# Side-chain changes in an antibody Fv modelled against CoA pyrophosphatase

The target, CoA pyrophosphatase from Crocinitomicaceae: MKLTIHEIRETLKLGLPGEEAHIPMSPTGRGRSSEAKRNAKNFKESAVALVLYESENKLNGILTERSPYKGLHSGEICLPGGKMETFDEDLKATALRECVEETGLKYEGFDFMGELTPVFIPVSNFSIQPFVFHYKSQPLFYPDTREVAEIFSFPIAQLLEKDVIKKTKIELSGRRFLDDIPYFDINNKVVWGATALILHEFKQLIGSPR

The starting antibody Fv: VH: EVQLQESGPSLVKPSQTLSLTCSVTGDSITKRNWSWIRKFPGNKLEYMGYIDKDGKAYYHPSLKSRISITRDTSKNQYYLQLNSVTTEDTATYYCARLAKGYWGQGTSVTVSS VL: DIVLTQSPATLSVTPGDSVSLSCRASQSVGWFLHWYQQKSHESPRLLIKYANERLSGIPSRFSGSGSGTDFTLSINSVETEDFGMYFCQQSFGRLRTFGGGTKLEIK

Folding the sequences together gives this model.
């Protein structure tokens, strides 16, 4: 598949890889998001933005590193996004608002491409709806340093590299650890958890022959 | 599938309180924002306010002293109360789920002696 | 308070003509601009979300464009069923607002 905005937009219309594409990046023993969500009560809604832009005839994505003082997800590599607020019209509005607030990108630069499969995080009781956007110009970042320590770009083609997925040990609070956790090695950063699930589905979407 | 229907009086006297009900079927009112909008003679639309998924209401500043939006989750209904009406409150009143483009059929209310 | 100014107030056309309706916001609303059609004795019908996203079931002759403060609804080859009122609505601010409307009528 050729990595262009046009080809990806068309592929998003044809159907998604779905929850099967999340499994390789899921911790051992984690069930499907749809099943876990059906069993949850009063879960919280959130949305994230997979923002694509073209530079030097290459397609790039955008990731953030969370600020160390921001409680949950401190220092974690995430897609831009956040919790739905009551004034958001829908989750697409949530994704755009949070992305603009965190990155300083301008609303006018975004073009909607499609949705990816939701991820449910049982530990935090959050449902995450990913949205795919095209940013139509070269991004100029003005990070909200209260929420974001760094914003960085990466070539989307990296997701298709043979050794991009690795395994590591993840330290939890209180000297507890998760062993053998799959992650994307993107710019020498460890991208795991919900972000890795979302990126793995996107990897399958763009890696499928047409 | 999601349906909204307004009900209430078609005639209200000046200085009285206008009370309208929106009955919602096909979705729960505890999941999203639900709005009241009115259309004046002359085809002008005014967004009056909404009630959010937690039951907190938000109002247009010009109406804030006179308006109340409430709900009854057991009936899946939400309500508009507009106090101290005048002839300028004569309008067609709609309940709506704006983000999805779902509107009730509207109810015409005349404020007249 | 975000004011939406629609122009023209009335647009008289013959079926088959192509037309553009304007909506201008008093401050930037990004993409948070939506278009409604309302025919006589009907509820408003959402045509376009987020400036340019046509809803399912809306004929392809309708399209939206613009961002920030200037927005356009275009109708290519107007049909007799298209006559009525057209409103823009913004959802950028916590207080939603509507434009004053454009009446599309037969010449």
């Amino acid at each position: 598949m050729k990595l262009t905005i046009h080809e990806i937009r068309e592929t998003l219309k044809l159907g998604l890889p779905g929850e099967e594409a999340h499994i390789p990046m899921s911790p051992t023993g984690r069930g499907r998001s749809s099943e876990a969500k059906r069993n949850a009560k009063n879960f919280k809604e959130s949305a994230v933005a997979l923002v694509l832009y073209e530079s030097e005839n290459k397609l790039n994505g955008i990731l953030t590193e969370r600020s160390p003082y921001k409680g949950l997800h401190s220092g974690e590599i995430c897609l831009p996004g956040g919790k739905m607020e009551t004034f958001d019209e829908d989750l697409k509005a949530t994704a755009l608002r949070e992305c603009v607030e965190e990155t300083g990108l301008k609303y006018e630069g975004f073009d909607f491409m499609g949705e990816l499969t939701p991820v449910f995080i049982p530990v935090s009781n959050f449902s995450i709806q990913p949205f795919v956007f095209h940013y139509k110009s070269q991004p100029l970042f003005y990070p909200d340093t209260r929420e974001v320590a760094e914003i960085f770009s990466f070539p989307i083609a990296q997701l298709l590299e043979k050794d991009v997925i690795k395994k590591t040990k993840i330290e939890l609070s209180g000297r507890r650890f998760l062993d053998d956790i799959p992650y994307f090695d993107i710019n020498n950063k460890v991208v795991w958890g919900a972000t890795a699930l979302i990126l793995h589905e996107f990897k399958q979407l763009i890696g499928s022959p047409r | 599938e999601v349906q909204l229907q307004e009900s209430g009086p078609s005639l209200v006297k000046p200085s009285q309180t206008l009370s309208l009900t929106c009955s919602v079927t096909g979705d729960s009112i505890t999941k999203r924002n639900w709005s009241w909008i009115r259309k004046f003679p002359g085809n002008k639309l005014e967004y009056m306010g909404y009630i959010d998924k937690d039951g907190k209401a938000y109002y247009h500043p010009s109406l804030k002293s006179r308006i109340s939006i409430t709900r009854d989750t057991s009936k899946n209904q939400y309500y508009l109360q507009l106090n101290s009406v005048t002839t300028e409150d004569t309008a067609t009143y709609y309940c709506a789920r704006l983000a999805k483009g779902y509107w009730g059929q509207g109810t015409s209310v005349t404020v007249s002696s | 308070d975000i004011v939406l100014t629609q122009s023209p107030a009335t647009l008289s056309v013959t079926p088959g003509d192509s037309v553009s309706l304007s909506c201008r916001a008093s401050q930037s609303v990004g993409w948070f601009l939506h278009w409604y059609q309302q025919k006589s004795h009907e509820s408003p019908r959402l045509l376009i979300k987020y400036a340019n996203e046509r809803l399912s079931g809306i004929p392809s002759r309708f399209s939206g464009s613009g961002s920030g403060t200037d927005f356009t609804l275009s109708i290519n080859s107007v049909e007799t069923e298209d006559f009525g009122m057209y409103f823009c609505q913004q959802s950028f601010g916590r207080l939603r607002t509507f434009g004053g409307g454009t009446k599309l009528e037969i010449k």

The site comprises a loop from Met84 to Asp90, helical residues including Lys92, Ala93, Leu96, Tyr107 and Glu108, and strand residues Glu45 and Phe110 to Phe112. It mixes acidic side chains with hydrophobic surface.

Antibody residues carry H: (heavy) or L: (light) and are numbered sequentially along each chain; unprefixed residues belong to the target. Each mutant is built on and compared with the incumbent, the best design so far. All structures and binding outcomes are computed, and none has been tested experimentally.

## H:arginine 32 to lysine and L:asparagine 52 to phenylalanine

H:Arg32, in CDR-H1, forms a salt bridge with Glu45, while L:Asn52, in CDR-L2, has no steady contact. Predicted binding is greatly reduced, and the mutant cannot be placed reliably. Lysine may bridge less well than arginine's broad guanidinium group, but the phenylalanine could also be responsible.

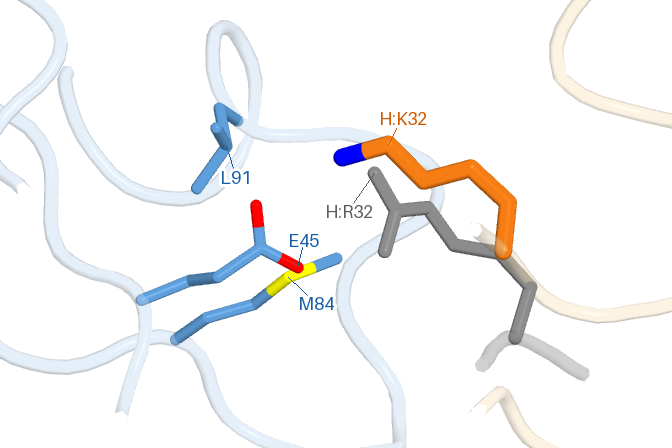
H:arginine 32 to lysine near Glu45, Met84 and Leu91, with the old side chain gray, the new one orange and target residues blue. The close-ups each come from a single predicted structure, whose polar contacts are dashed; a bond that most other predictions lack is treated as absent in the text.

## L:arginine 94 to tyrosine

In CDR-L3, L:Arg94 lies against Phe87. Tyrosine here reduces predicted binding and leaves the binding orientation uncertain. A rigid ring may fit beside Phe87 less easily than a flexible chain.

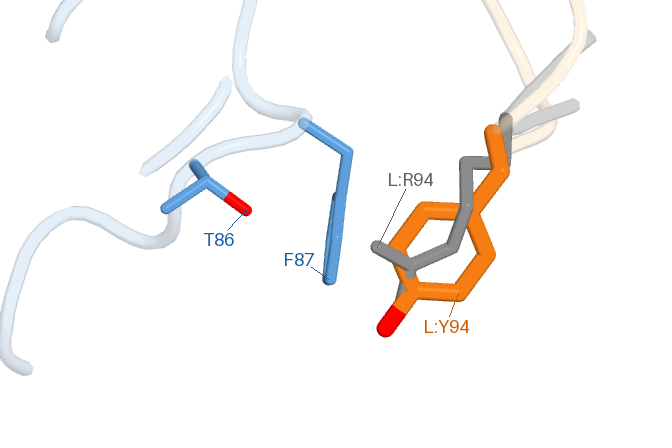
L:arginine 94 to tyrosine, beside Thr86 and Phe87.

## H:alanine 99 to leucine

H:Ala99, in CDR-H3, packs against Glu89. Predicted binding is improved, and leucine is carried forward. It retains the contact and probably covers more of the glutamate's aliphatic stem. The gain comes despite the loss of the L:Lys49 salt bridge to Asp90 and of L:Ser91 packing on Glu89.

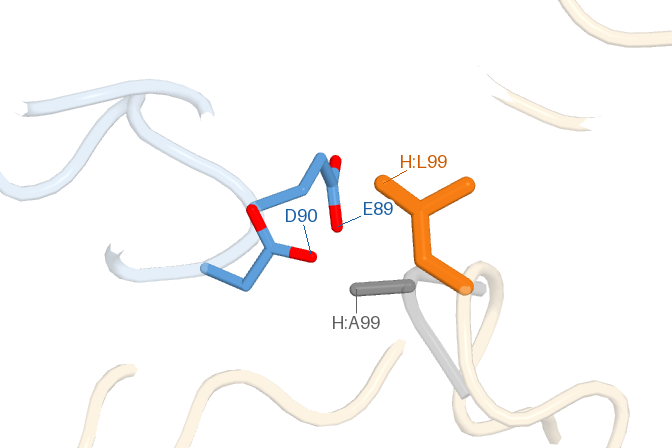
H:alanine 99 to leucine, with Glu89 and Asp90.

## L:arginine 94 to proline and L:arginine 96 to lysine

In the incumbent, L:Arg94 has no steady contact. Its CDR-L3 neighbour L:Arg96 hydrogen-bonds to the Phe87 backbone and both packs and pairs with Glu89. Predicted binding is sharply reduced. Lysine keeps these interactions, proline grazes Phe87, and L:Trp31 gains packing on Asp111. The contacts do not explain the loss, although proline might strain the loop.

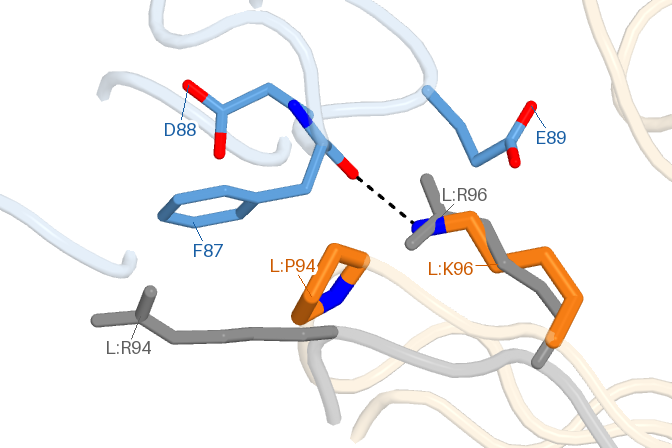
L:arginine 94 to proline and L:arginine 96 to lysine, near Phe87, Asp88 and Glu89.

## H:tyrosine 50 to tryptophan and L:tyrosine 50 to aspartate

H:Tyr50, in CDR-H2, only brushes Phe87. L:Tyr50, in CDR-L2, hydrogen-bonds to Asp90 and rests on it and Lys92. The pair greatly reduces predicted binding, and no dependable complex emerges. Aspartate would remove ring packing and bring negative charge near Asp90, though tryptophan's bulk may also matter.

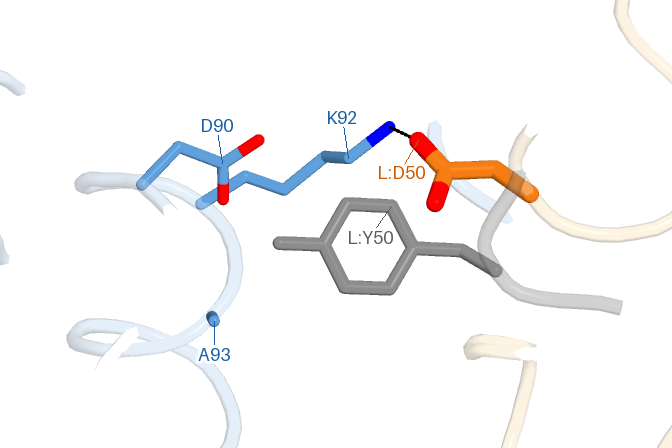
L:tyrosine 50 to aspartate, with Asp90, Lys92 and Ala93.

## H:tyrosine 58 to phenylalanine and L:arginine 96 to lysine

H:Tyr58, in CDR-H2, lightly touches Thr86, while L:Arg96 holds Glu89 and the Phe87 backbone. Predicted binding is reduced. Phenylalanine makes no steady contact, and lysine keeps Glu89 but loses the backbone hydrogen bond. The cost cannot be assigned to either change.

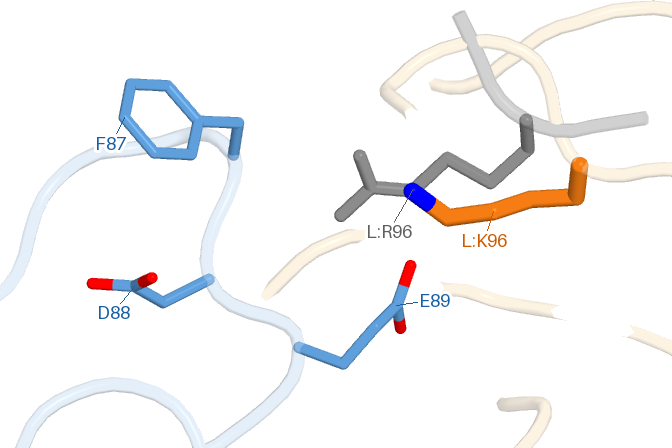
L:arginine 96 to lysine, beside Phe87, Asp88 and Glu89.

## H:tyrosine 58 to glycine and L:tryptophan 31 to valine

H:Tyr58 skims Thr86. L:Trp31, in CDR-L1, packs on Phe110 and hydrogen-bonds to the Tyr107 backbone. Predicted binding is greatly improved, and both changes enter the incumbent. Glycine has no steady contact and valine only grazes Leu96, Tyr107 and Phe110, but L:Tyr50 now packs on Leu96. Removing bulk may let the Fv seat better, though neither change is tested alone.

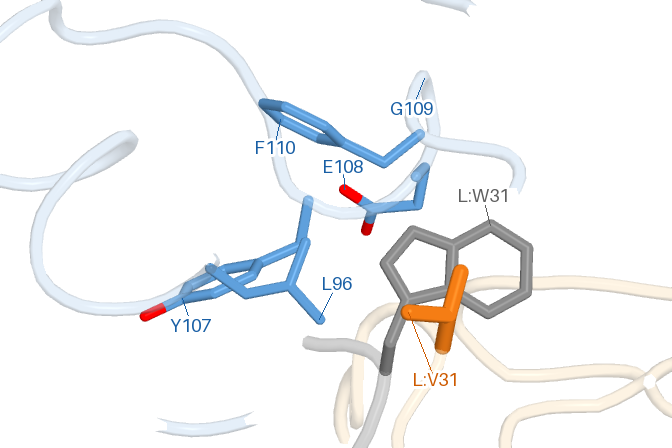
L:tryptophan 31 to valine, near Leu96, Tyr107 and Phe110.

## L:arginine 96 to lysine

L:Arg96 still engages Glu89 and the Phe87 backbone. With lysine as the only change, predicted binding is essentially unchanged, and the incumbent stands. The salt bridge and packing survive while the backbone bond disappears, suggesting that charge matters more here. The earlier losses involving this lysine may therefore owe more to its partners, although the background has since changed.

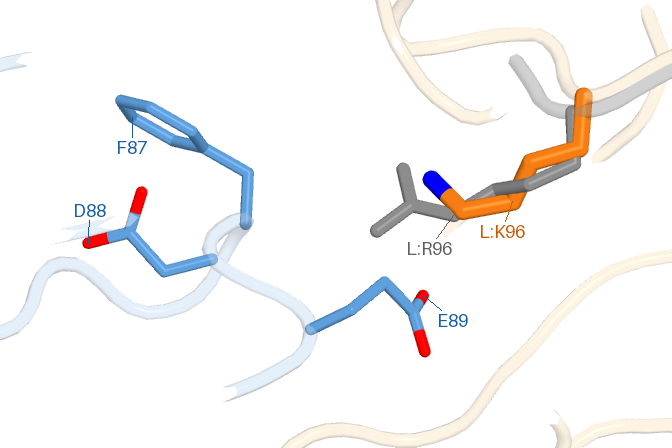
L:arginine 96 to lysine, with Phe87, Asp88 and Glu89.

## H:arginine 32 to serine and L:serine 28 to asparagine

H:Arg32 pairs with Glu45 and now also packs on Met84; L:Ser28, in CDR-L1, hydrogen-bonds to Glu108. This mutant shows greatly reduced predicted binding. Asparagine preserves the Glu108 bond, whereas the short serine loses both of arginine's contacts, making it the likelier cause.

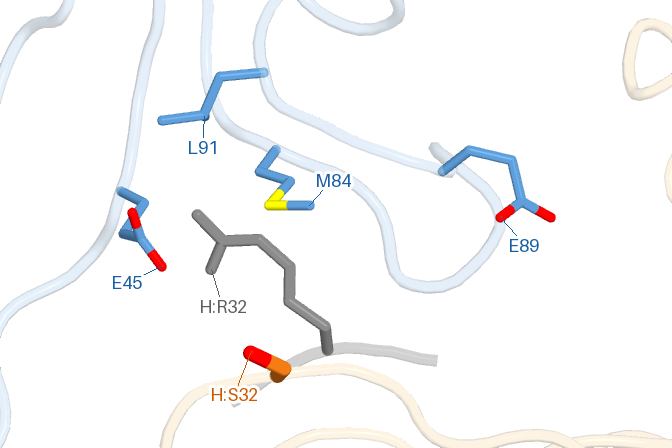
H:arginine 32 to serine, near Glu45, Met84, Glu89 and Leu91.

## L:phenylalanine 92 to leucine

L:Phe92, in CDR-L3, rests against Tyr107. With leucine, predicted binding is reduced. The contact persists, but a branched aliphatic group probably matches the tyrosine ring less well than another aromatic does.

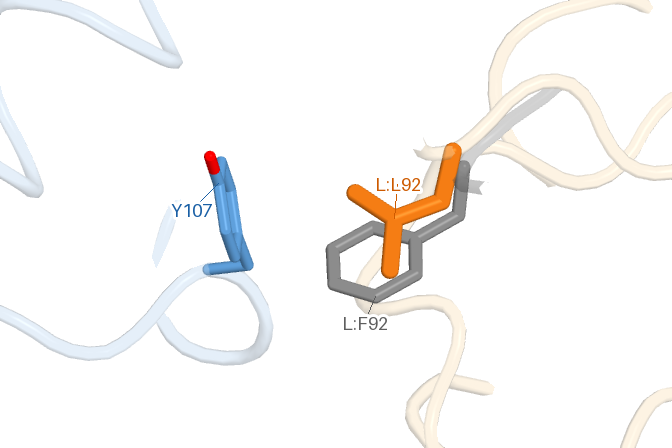
L:phenylalanine 92 to leucine, beside Tyr107.

## H:leucine 98 to tyrosine

H:Leu98, in CDR-H3, makes slight contact with Glu89. Tyrosine reduces predicted binding substantially. It hydrogen-bonds to Glu89, as L:Tyr50 and L:Ser91 now do, while H:Arg32 loses its packing on Met84. The added bonds apparently fail to compensate, perhaps because the larger ring disturbs the surrounding fit.

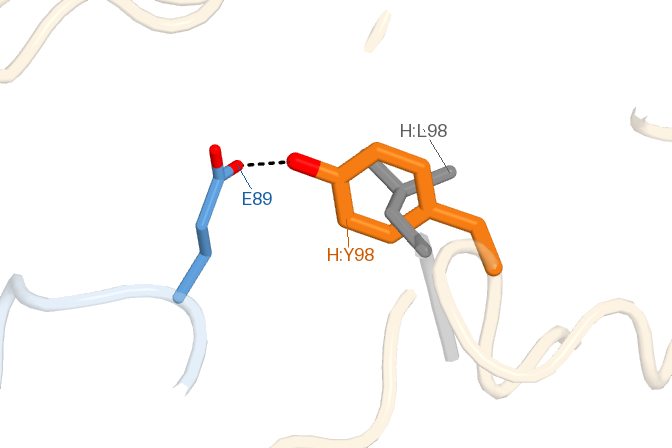
H:leucine 98 to tyrosine, with Glu89.

## H:lysine 53 to arginine and L:serine 91 to threonine

H:Lys53, in CDR-H2, just reaches Thr86, and L:Ser91, in CDR-L3, has no steady contact. Predicted binding is improved, so this mutant becomes the incumbent. Arginine packs on Met84 and hydrogen-bonds to its backbone, while threonine packs on Glu89. Arginine's reach and threonine's extra methyl group could each contribute.

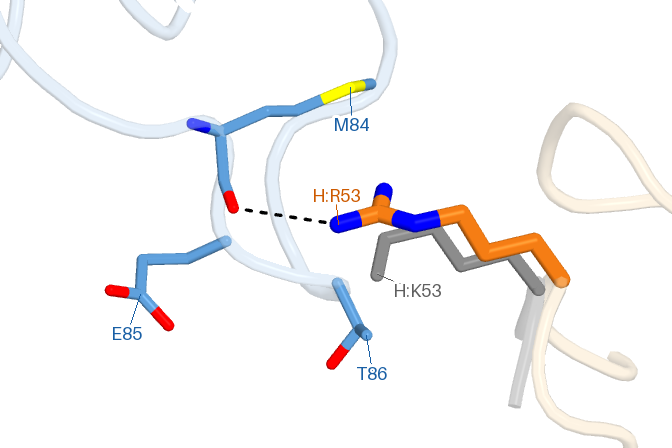
H:lysine 53 to arginine, near Met84, Glu85 and Thr86.

## L:arginine 94 to leucine

L:Arg94 again lies against Phe87. Leucine leaves predicted binding about the same and is not adopted. It maintains the packing, which suggests that this position supplies aliphatic surface and needs no charge.

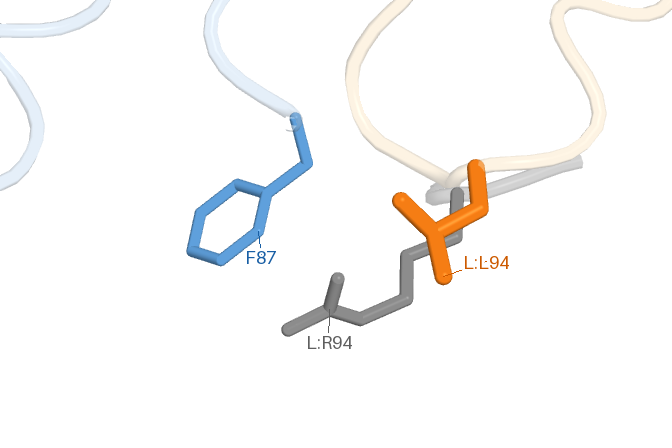
L:arginine 94 to leucine, beside Phe87.

## H:lysine 31 to glutamate and L:phenylalanine 92 to glutamate

H:Lys31, in CDR-H1, grazes Glu45, and L:Phe92 packs on Tyr107. Predicted binding is greatly reduced. H:Glu31 still grazes Glu45, but L:Glu92 loses Tyr107. H:Arg53 trades Met84 for packing and a salt bridge with Glu45, and H:Leu98 stops packing on Glu89. Lost aromatic contact and added negative charge near an acidic site are both plausible causes.

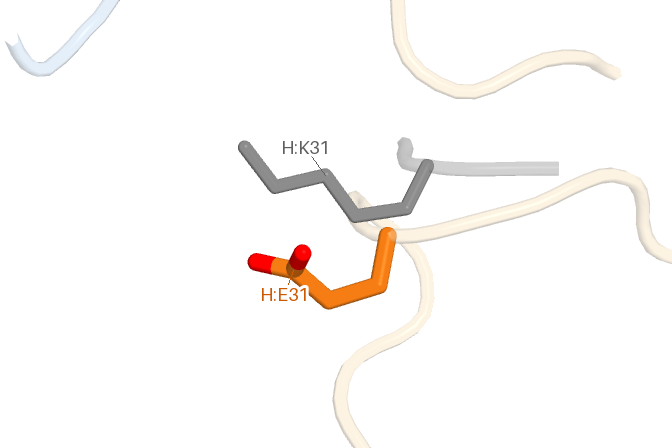
H:lysine 31 to glutamate, with no target residue close enough to be drawn.

## L:phenylalanine 32 to tyrosine and L:arginine 94 to asparagine

L:Phe32, in CDR-L1, covers Ala93, Leu96 and Tyr107, while L:Arg94 meets Phe87. Together the changes reduce predicted binding. Both residues keep their packing, and tyrosine adds a hydrogen bond to the Ala93 backbone. The contacts offer no clear explanation, though placing polar groups against hydrophobic surface may be costly.

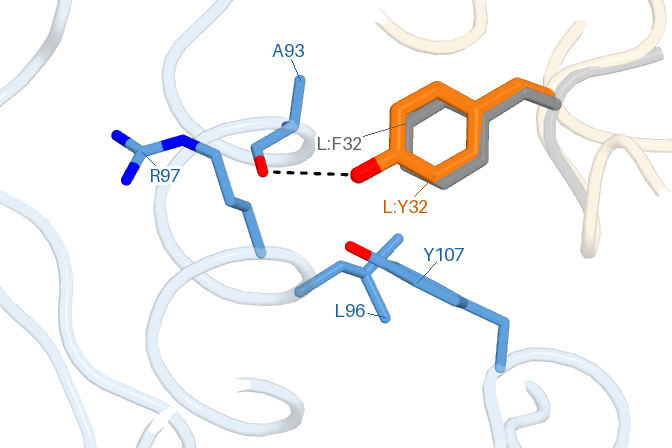
L:phenylalanine 32 to tyrosine, with Ala93, Leu96, Arg97 and Tyr107.

## L:phenylalanine 32 to arginine and L:tyrosine 50 to phenylalanine

L:Phe32 sits on Ala93, Leu96 and Tyr107. L:Tyr50 packs on Asp90, Lys92 and Leu96 and hydrogen-bonds to Asp90 and the Ala93 backbone. Predicted binding is strongly reduced, with no trustworthy placement of the Fv. Arginine would put charge on a hydrophobic patch, and phenylalanine lacks the bonding hydroxyl; either could account for the result.

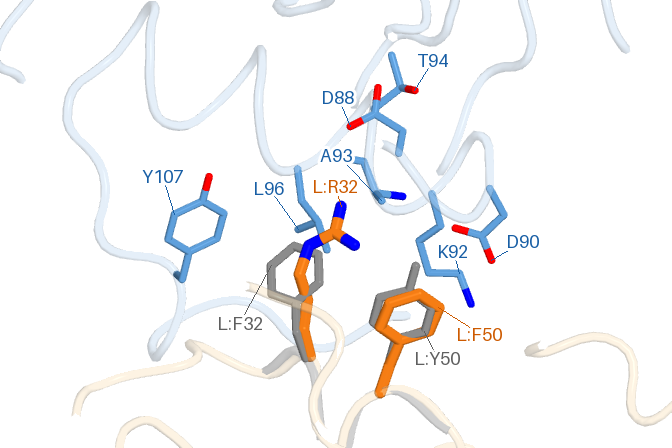
L:phenylalanine 32 to arginine and L:tyrosine 50 to phenylalanine, laid onto the earlier design's pose near Asp90, Lys92, Ala93, Leu96 and Tyr107.

## The resulting design and the preferences of the site

The best design overall is: VH: EVQLQESGPSLVKPSQTLSLTCSVTGDSITKRNWSWIRKFPGNKLEYMGYIDRDGKAGYHPSLKSRISITRDTSKNQYYLQLNSVTTEDTATYYCARLLKGYWGQGTSVTVSS VL: DIVLTQSPATLSVTPGDSVSLSCRASQSVGVFLHWYQQKSHESPRLLIKYANERLSGIPSRFSGSGSGTDFTLSINSVETEDFGMYFCQQTFGRLRTFGGGTKLEIK

It carries H:Arg53, H:Gly58, H:Leu99, L:Val31 and L:Thr91. Its interface is confidently modelled, and predicted binding is greatly improved over the start.

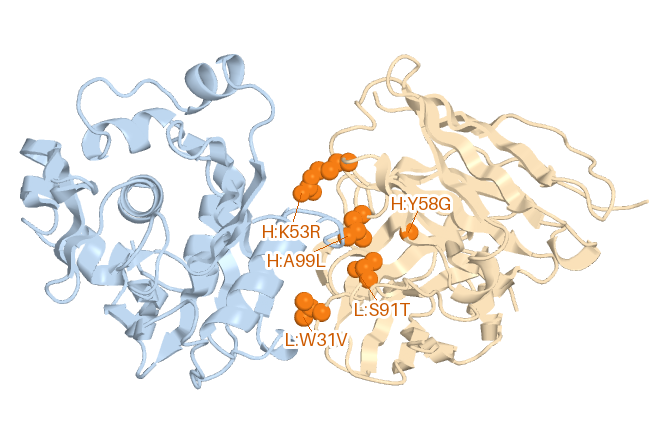
The final complex, with the target pale blue, the binder pale orange and side chains that differ from the start as orange spheres.

The predictions favor positive charge facing the target's glutamates: arginine at H:32 for Glu45, and arginine or lysine at L:96 for Glu89. Around Glu89 they favor aliphatic packing from H:Leu98 and H:Leu99. Phenylalanines at L:32 and L:92 suit the hydrophobic surface around Tyr107, L:Tyr50 supplies both a ring and a hydroxyl near Asp90, and arginine or leucine at L:94 serves Phe87. H:Arg53 with L:Thr91, and small residues at H:58 and L:31, are supported only as pairs.

The predictions disfavor tyrosine at H:98 or L:94 and leucine at L:92. Paired changes also caution against new acidic residues, proline at L:94 and polar replacements for L:Phe32. At this site, additional hydrogen bonds alone do not ensure better predicted binding; the fit of the side chain appears to matter more.